Side-chain swaps in a minibinder against a polyketide cyclase/dehydrase

The target is a polyketide cyclase/dehydrase from Thermomonosporaceae.

Target sequence: MSRVAVSAQAVSTASAERLFAVLTDWPRHGEWMPFTRAEGGQGVGAELRGWTGIGPVGFLDTMVITEWTPGRRVAVRHTGRLVRGEAYFETAPLPAGGTVVWAERLELPLGPLGRAGWLLIGPLVRALMRLGLRRLARLAERDEGAAPPGRAR

Starting binder sequence: MSPEKEFLLVLLEASEAFDEILDEIESGEPSPESLRRLSRLFRKLAKAAPKVDKDDPEFVEILREIIESGEAPPGVRARIAEIIKRRVERRRR

Predicted structure:
């Protein structure tokens, strides 16, 4: 009833495995996604905690990992008071790199207020997700270019 | 000014800023200034939101009008801004 879906995707010259590795290195989350920090574990059943905030004002986004396919997919359930629903990231190979998809299915709080809020904020949320994924792609690409002697670029 | 009207005025400011930020994101990277503006607006909303009576009749009516307008074709944010200006921001005339 008061659920919404939003998604974004990006393409990268980095491999799907590299994209997934950077994506799931939770302490690095703030390097690519604005206003956020994260920590957590790996694998099904592990907990994740994300903070979204501006200065001293913010909220805690708690999650449990519900699916984990190394190098390809992580899915979570949002378990907090403010953010509830399901989300996943999925990477896939391309001939010369990989793709990453980020999808959210969120339960809107507060009835009509939540619905009206989403009409205003939803497009910005999607844009920030797209920006985040573009930054993630570039971060993964830079890691490849900076590190391995055996890489041809 | 009531907490509900204060919240809607901050929401109006946010709506106008969001259009500008979306343009920057679509054309490249948002500027550091745009990100700071976004941070400031979220802080204002966070301070205003707890004070709102979500069952206030006038507030609910404005929200209903916003929802009905937002289910129409493109331009949703502009229509939201117009509703808020019409119902809340009229400070001169």
């Amino acid at each position: 009833m008061s659920r919404v879906a939003v998604s974004a995707q990006a393409v990268s010259t980095a491999s799907a495995e590299r994209l997934f590795a950077v994506l799931t290195d939770w302490p690095r989350h703030g390097e690519w996604m604005p206003f956020t920090r994260a920590e957590g574990g790996q694998g099904v059943g592990a907990e994740l905690r994300g903070w979204t905030g501006i200065g001293p004002v913010g909220f805690l986004d708690t999650m449990v990992i519900t699916e984990w396919t190394p190098g390809r997919r992580v899915a979570v359930r949002h378990t907090g008071r403010l953010v509830r629903g399901e989300a996943y990231f999925e990477t896939a190979p391309l001939p010369a790199g990989g793709t990453v998809v980020w999808a959210e299915r969120l339960e809107l709080p507060l009835g009509p207020l939540g619905r009206a809020g989403w009409l205003l904020i939803g497009p910005l949320v999607r844009a920030l997700m797209r920006l985040g994924l573009r930054r993630l792609a570039r971060l993964a690409e830079r890691d490849e270019g900076a590190a391995p002697p055996g890489r041809a670029r | 000014m009531s907490p509900e009207k204060e919240f809607l005025l901050v929401l109006l400011e946010a709506s106008e800023a969001f259009d500008e930020i979306l343009d920057e994101i679509e054309s490249g990277e948002p500027s550091p200034e745009s990100l700071r503006r976004l941070s400031r607006l979220f802080r204002k909303l966070a301070k205003a939101a707890p004070k709102v009576d979500k069952d206030d009749p006038e507030f609910v009516e404005i929200l209903r009008e916003i929802i009905e307008s937002g289910e129409a074709p493109p331009g949703v944010r502009a229509r939201i801004a117009e509703i808020i200006k019409r119902r809340v921001e009229r400070r001169r005339r």

All structures and binding effects described here are predicted by computation, and none has been measured.

The first design swaps F to L at position 42 of the starting binder, our initial template (the best design so far). F42, in helix 2, only grazes target F35 and L124. The modeled complex suggests that the swap loosens binding. The variant cannot be placed reliably on the target, so there are no new contacts to explain the loss.

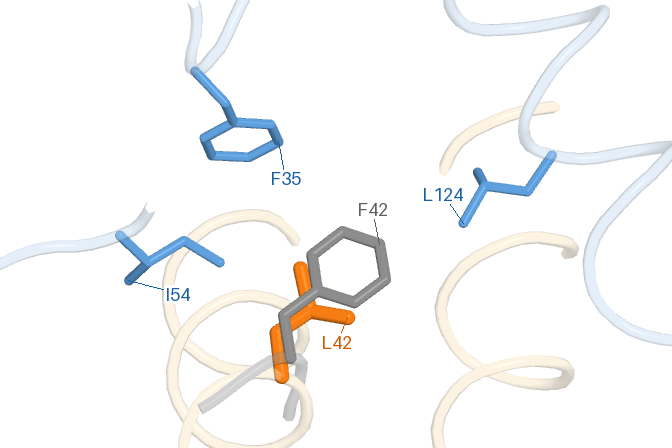
F to L at position 42, overlaid on the earlier pose near target F35, I54 and L124, with the old side chain gray, the new one orange and target residues blue. The close-ups each come from a single predicted structure, whose polar contacts are dashed; a bond that most other predictions lack is treated as absent in the text.

The next design swaps L to M at position 11, in helix 1, where leucine rests against target L120. Its affinity is estimated to be higher than the template's. M11 keeps that contact and adds target A116, perhaps because a longer, flexible, nonpolar chain fits this face of the target helix better. This design becomes the template.

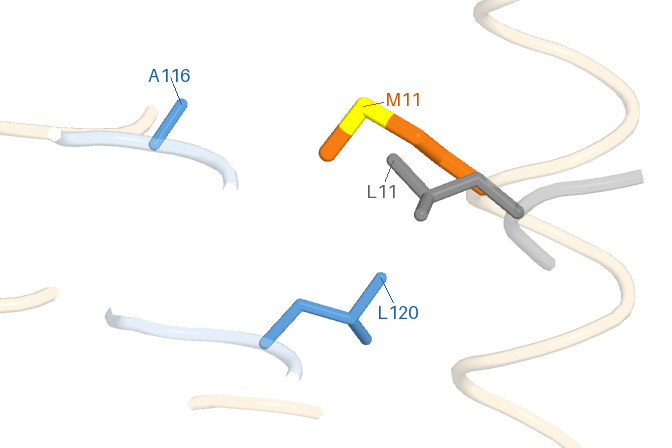
L to M at position 11, with target A116 and L120.

Also in helix 1, F7 lies against target L113. With a swap of F to N at position 7, the complex is predicted to weaken greatly. No dependable binding pose emerges. A small polar amide is probably a poor partner for the target's leucine.

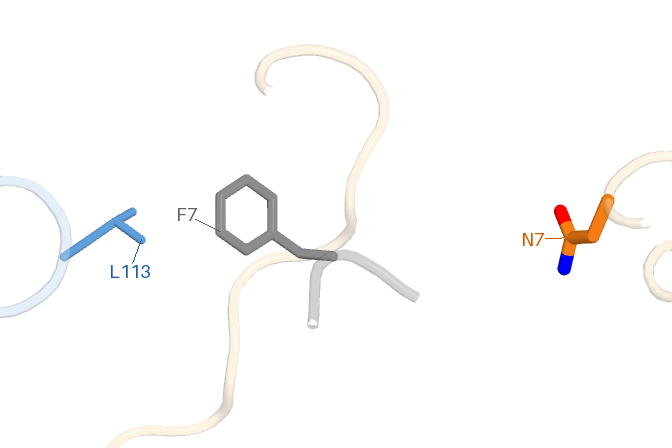
F to N at position 7, overlaid on the earlier pose beside target L113.

Another design swaps F to V at position 7, replacing the same ring beside target L113. This is predicted to be roughly neutral for binding. V7 still reaches that leucine, so nonpolar character seems to matter more here than size or aromaticity. The template keeps F7.

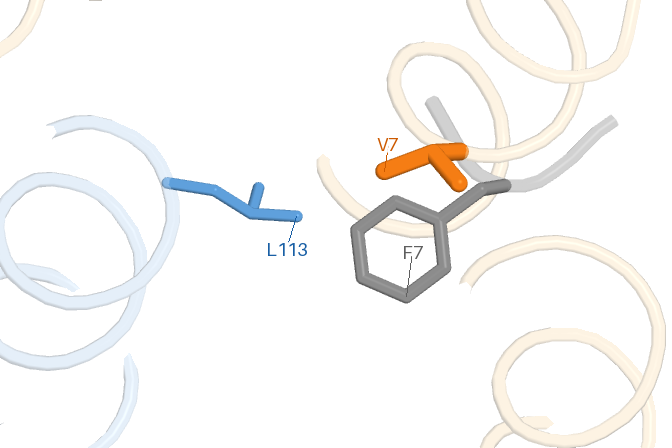
F to V at position 7, with target L113.

Next come E to M at position 29 and R to V at position 43. E29, in the loop after helix 1, forms a salt bridge with target R135, while R43 in helix 2 leans on target V57. In this model, the pair appears to leave the binder worse at binding. M29 touches target P34 and R135 without pairing charges, V43 only skims target V57, and binder I25 loses its backbone hydrogen bond to target R134. Either swap could be responsible, and neither is kept.

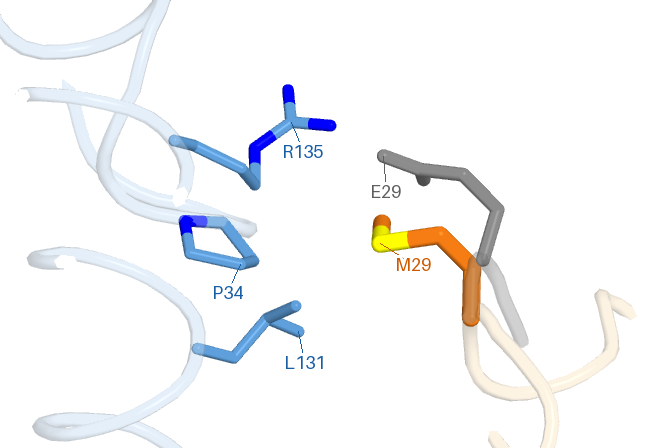
E to M at position 29, with the old binder overlaid on the new pose near target P34, L131 and R135.

A single swap, E to W at position 29, again replaces the partner of target R135. Introducing it decreases predicted affinity. W29 spreads over target M33, P34, L131 and R135, but the salt bridge and the hydrogen bond from binder I25 are gone. Added nonpolar surface apparently cannot make up for these polar links, which also fits the methionine result. E29 stays.

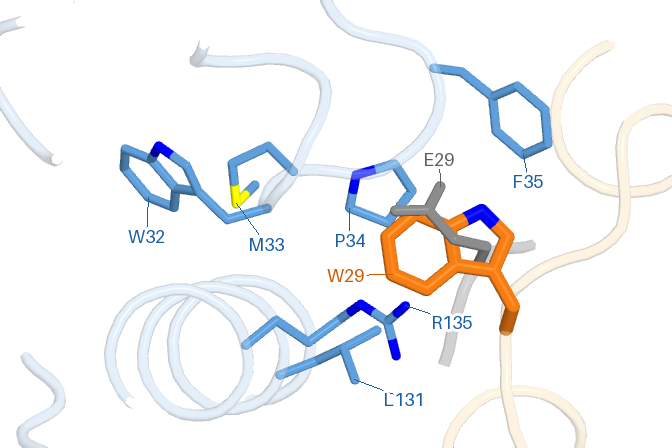
E to W at position 29, with the old binder overlaid on the new pose near target P34, F35, L131 and R135.

The following design combines F to L at position 42 with R to N at position 64. In the current template, F42 contacts target I121 and L124, and R64 in helix 3 brushes target P112. The modeled complex suggests that the pair tightens binding. L42 meets target V57, while N64 remains at the margin. The binder shifts: its S15, F18 and D19 gain target L120, L128 and L124, respectively, although F18 leaves target L120 and I121. Since L42 alone fared worse in the starting binder, its effect may depend on M11, N64 or the altered pose. Both swaps enter the template.

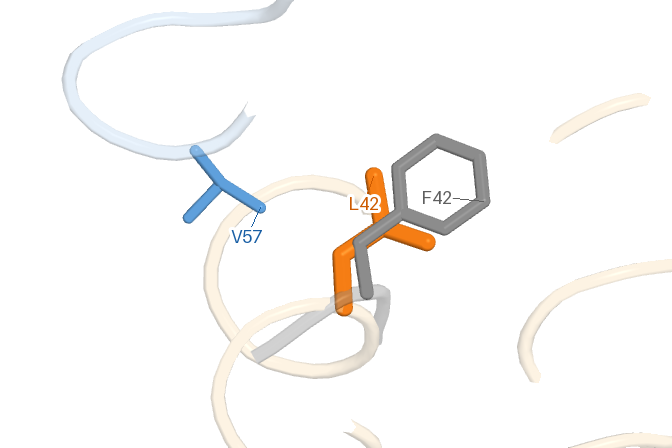
F to L at position 42, with the old binder overlaid on the new pose beside target V57.

Now the swaps are E to D at position 6 and I to L at position 67. E6 in helix 1 has no lasting target contact, whereas I67 in helix 3 nestles among target P112, R115, A116 and L119. This variant's affinity is estimated to be far lower than the template's. D6 stays off the interface, and L67 loses target P112. The site may prefer isoleucine's branching, but aspartate is also a poorer helix former than glutamate, so the cause is unresolved.

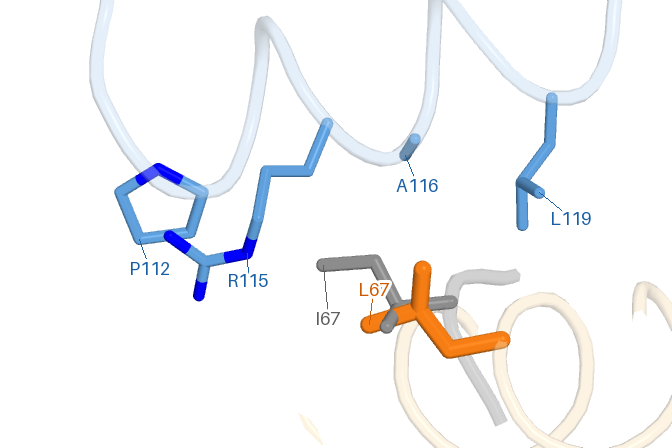
I to L at position 67, with target P112, R115, A116 and L119.

Another design pairs G to V at position 70 with R to F at position 77. G70 in helix 3 hardly reaches target L119, and R77 in helix 4 lies on target L120. Owing to these swaps, the modeled complex weakens sharply. V70 contacts target L119, and F77 covers target L120 and P123, but the pose moves and binder S15 and D19 lose their recently gained contacts. The added bulk may disturb the wider fit. Neither swap is kept.

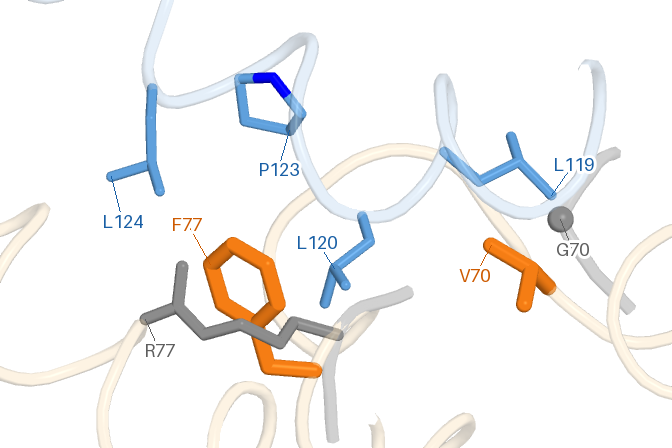
R to F at position 77 and G to V at position 70, with target L119, L120, P123 and L124.

The next swap is A to G at position 72, in the loop between helices 3 and 4, where alanine makes no consistent target contact. It is predicted to be favorable for binding. G72 makes no such contact either, but nearby binder V76 now meets target L119. Glycine's backbone freedom may let helix 4 settle against the target. This design becomes the template.

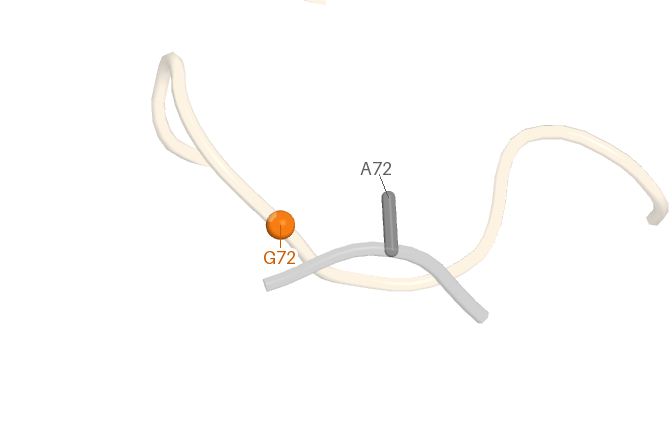
A to G at position 72, with no target residue near enough to show.

Two helix 2 swaps follow, S to T at position 34 and K to E at position 47, both replacing residues with no regular target partner. In this model, they appear to leave the binder better at binding. T34 remains off the interface, and E47 only grazes target V57. The pose shifts, returning binder F18 to target L120 and I121, and binder L22 to target P123. The swapped residues' own contacts do not explain the gain, which may be indirect. Both join the template.

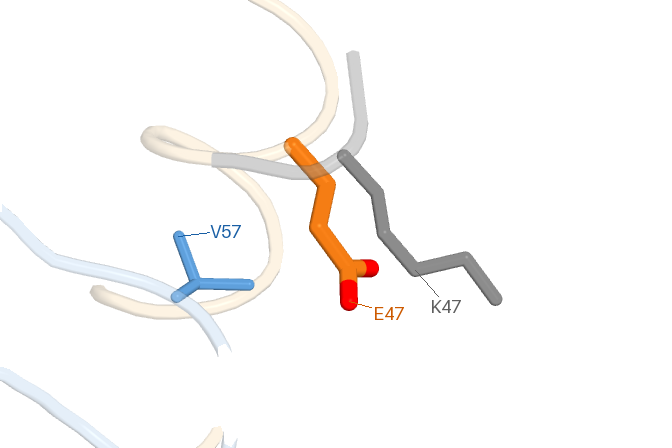
K to E at position 47, with the old binder overlaid on the new pose beside target V57.

The next design swaps E to M at position 29 and I to V at position 67. E29 now forms salt bridges with target R135 and R138, and I67 touches target P112, R115 and A116. Introducing the pair greatly decreases predicted affinity. M29 only skims target F35 and R135, and V67 loses target P112, although binder N64 picks it up. Lost charge pairing and a smaller side chain at position 67 could both contribute. The template is unchanged.

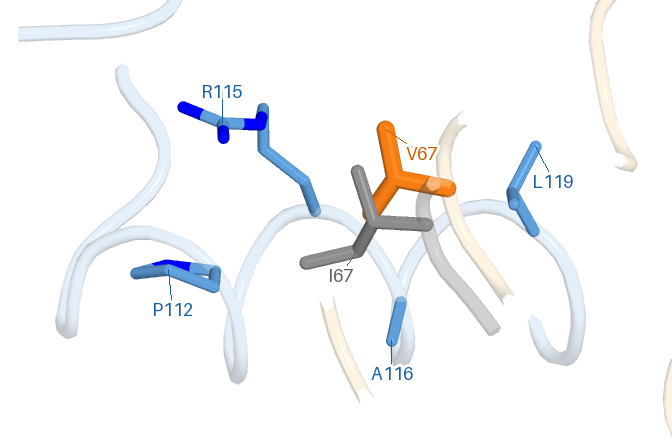
I to V at position 67, with target P112, R115, A116 and L119.

Back in helix 2, a design swaps L to F at position 38 and A to L at position 46. L38 sits among target F35, L124 and L128, and A46 touches target V57. The modeled complex suggests that binding loosens greatly. Binder F38 loses target F35, binder L46 contacts the target's F59 instead of V57, and the hydrogen bond from binder I25 disappears. The larger side chains may crowd this face, and neither is kept.

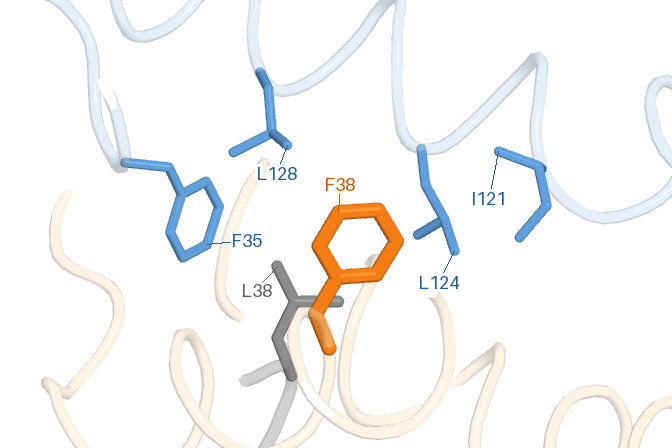
L to F at position 38, with target F35, I121, L124 and L128.

Another design swaps S to Y at position 39 and I to D at position 67. S39 in helix 2 contacts target I54, and I67 contacts target P112, R115 and A116. Affinity is estimated to be far lower than the template's. Y39 moves to target F35 and T52, while D67 forms a salt bridge with target R115 but loses P112 and A116. The new charge pair may not repay the lost nonpolar packing, though the bulky tyrosine could share the blame.

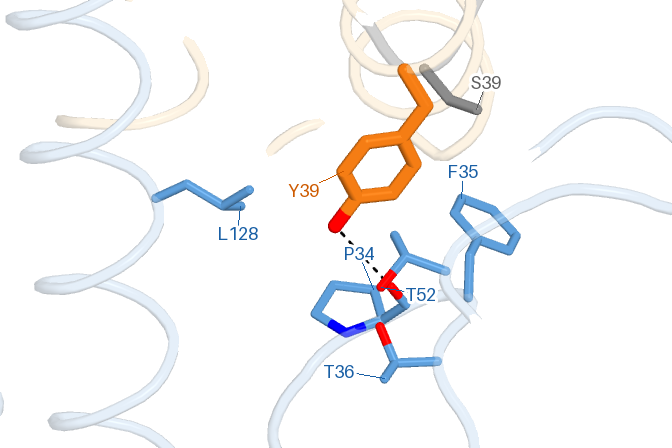
S to Y at position 39, with the old binder overlaid on the new pose near target P34, F35, T36, T52 and L128.

Next come L to Y at position 22 and L to E at position 63. L22 in helix 1 rests on target P123 and L124, and L63 in helix 3 on target P112, L113 and A116. Owing to the pair, the complex is predicted to weaken greatly. Y22 trades target P123 for A127, while E63 touches target P112 and hydrogen bonds to the backbone of L113. The pose shifts, and binder E29 loses its bridge to target R135. Placing a charge on a nonpolar patch is a plausible cost, but its effect cannot be separated from the tyrosine's.

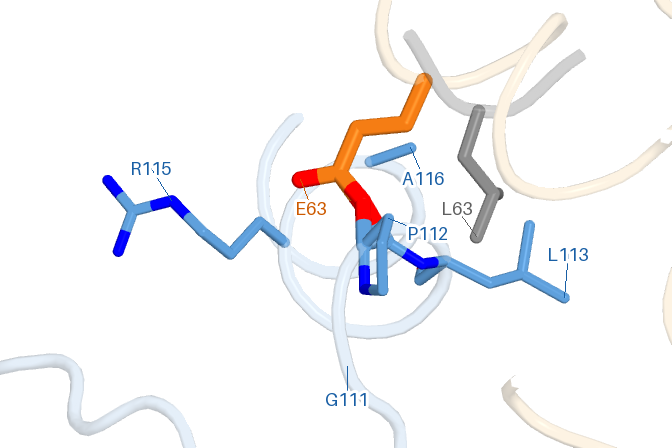
L to E at position 63, with the old binder overlaid on the new pose near target P112, L113, R115 and A116.

The best design overall carries M11, T34, L42, E47, N64 and G72. It is predicted to bind far better than the starting binder, and its interface is modeled with confidence.

Final binder sequence: MSPEKEFLLVMLEASEAFDEILDEIESGEPSPETLRRLSRLLRKLAEAAPKVDKDDPEFVEILNEIIESGEGPPGVRARIAEIIKRRVERRRR

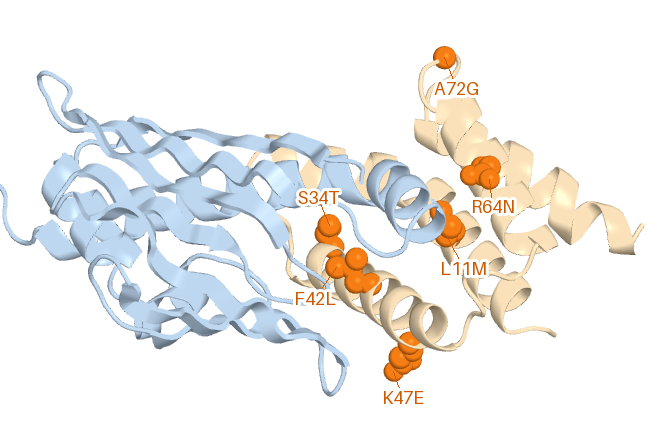
The final complex, with the target pale blue, the binder pale orange and side chains that differ from the start as orange spheres.

For this target, the predictions favor close nonpolar packing along its helices. Binder F7, F59, L63, I66 and I67 cover the area around target P112, L113 and A116, and valine serves about as well as phenylalanine at position 7. Binder M11, F18, L22, V76 and I80 cover the stretch from target L119 to L124, with methionine preferred to leucine at position 11. Binder L38, S39, L42 and A46 offer small or medium side chains to target F35, I54 and V57. At the arginine-rich edge, the favored design pairs its E26 with target R130 and its E29 with target R135 and R138, while its I25 and G28 make backbone hydrogen bonds to target R134. Glycine is favored at binder position 72, even without direct contact.

The predictions argue against asparagine at binder position 7 and against trading E29 for a nonpolar residue. Less certainly, because these swaps came in pairs, they also argue against replacing I67, putting a charge at position 63, or introducing bulky side chains at positions 22, 38, 39, 46, 70 and 77.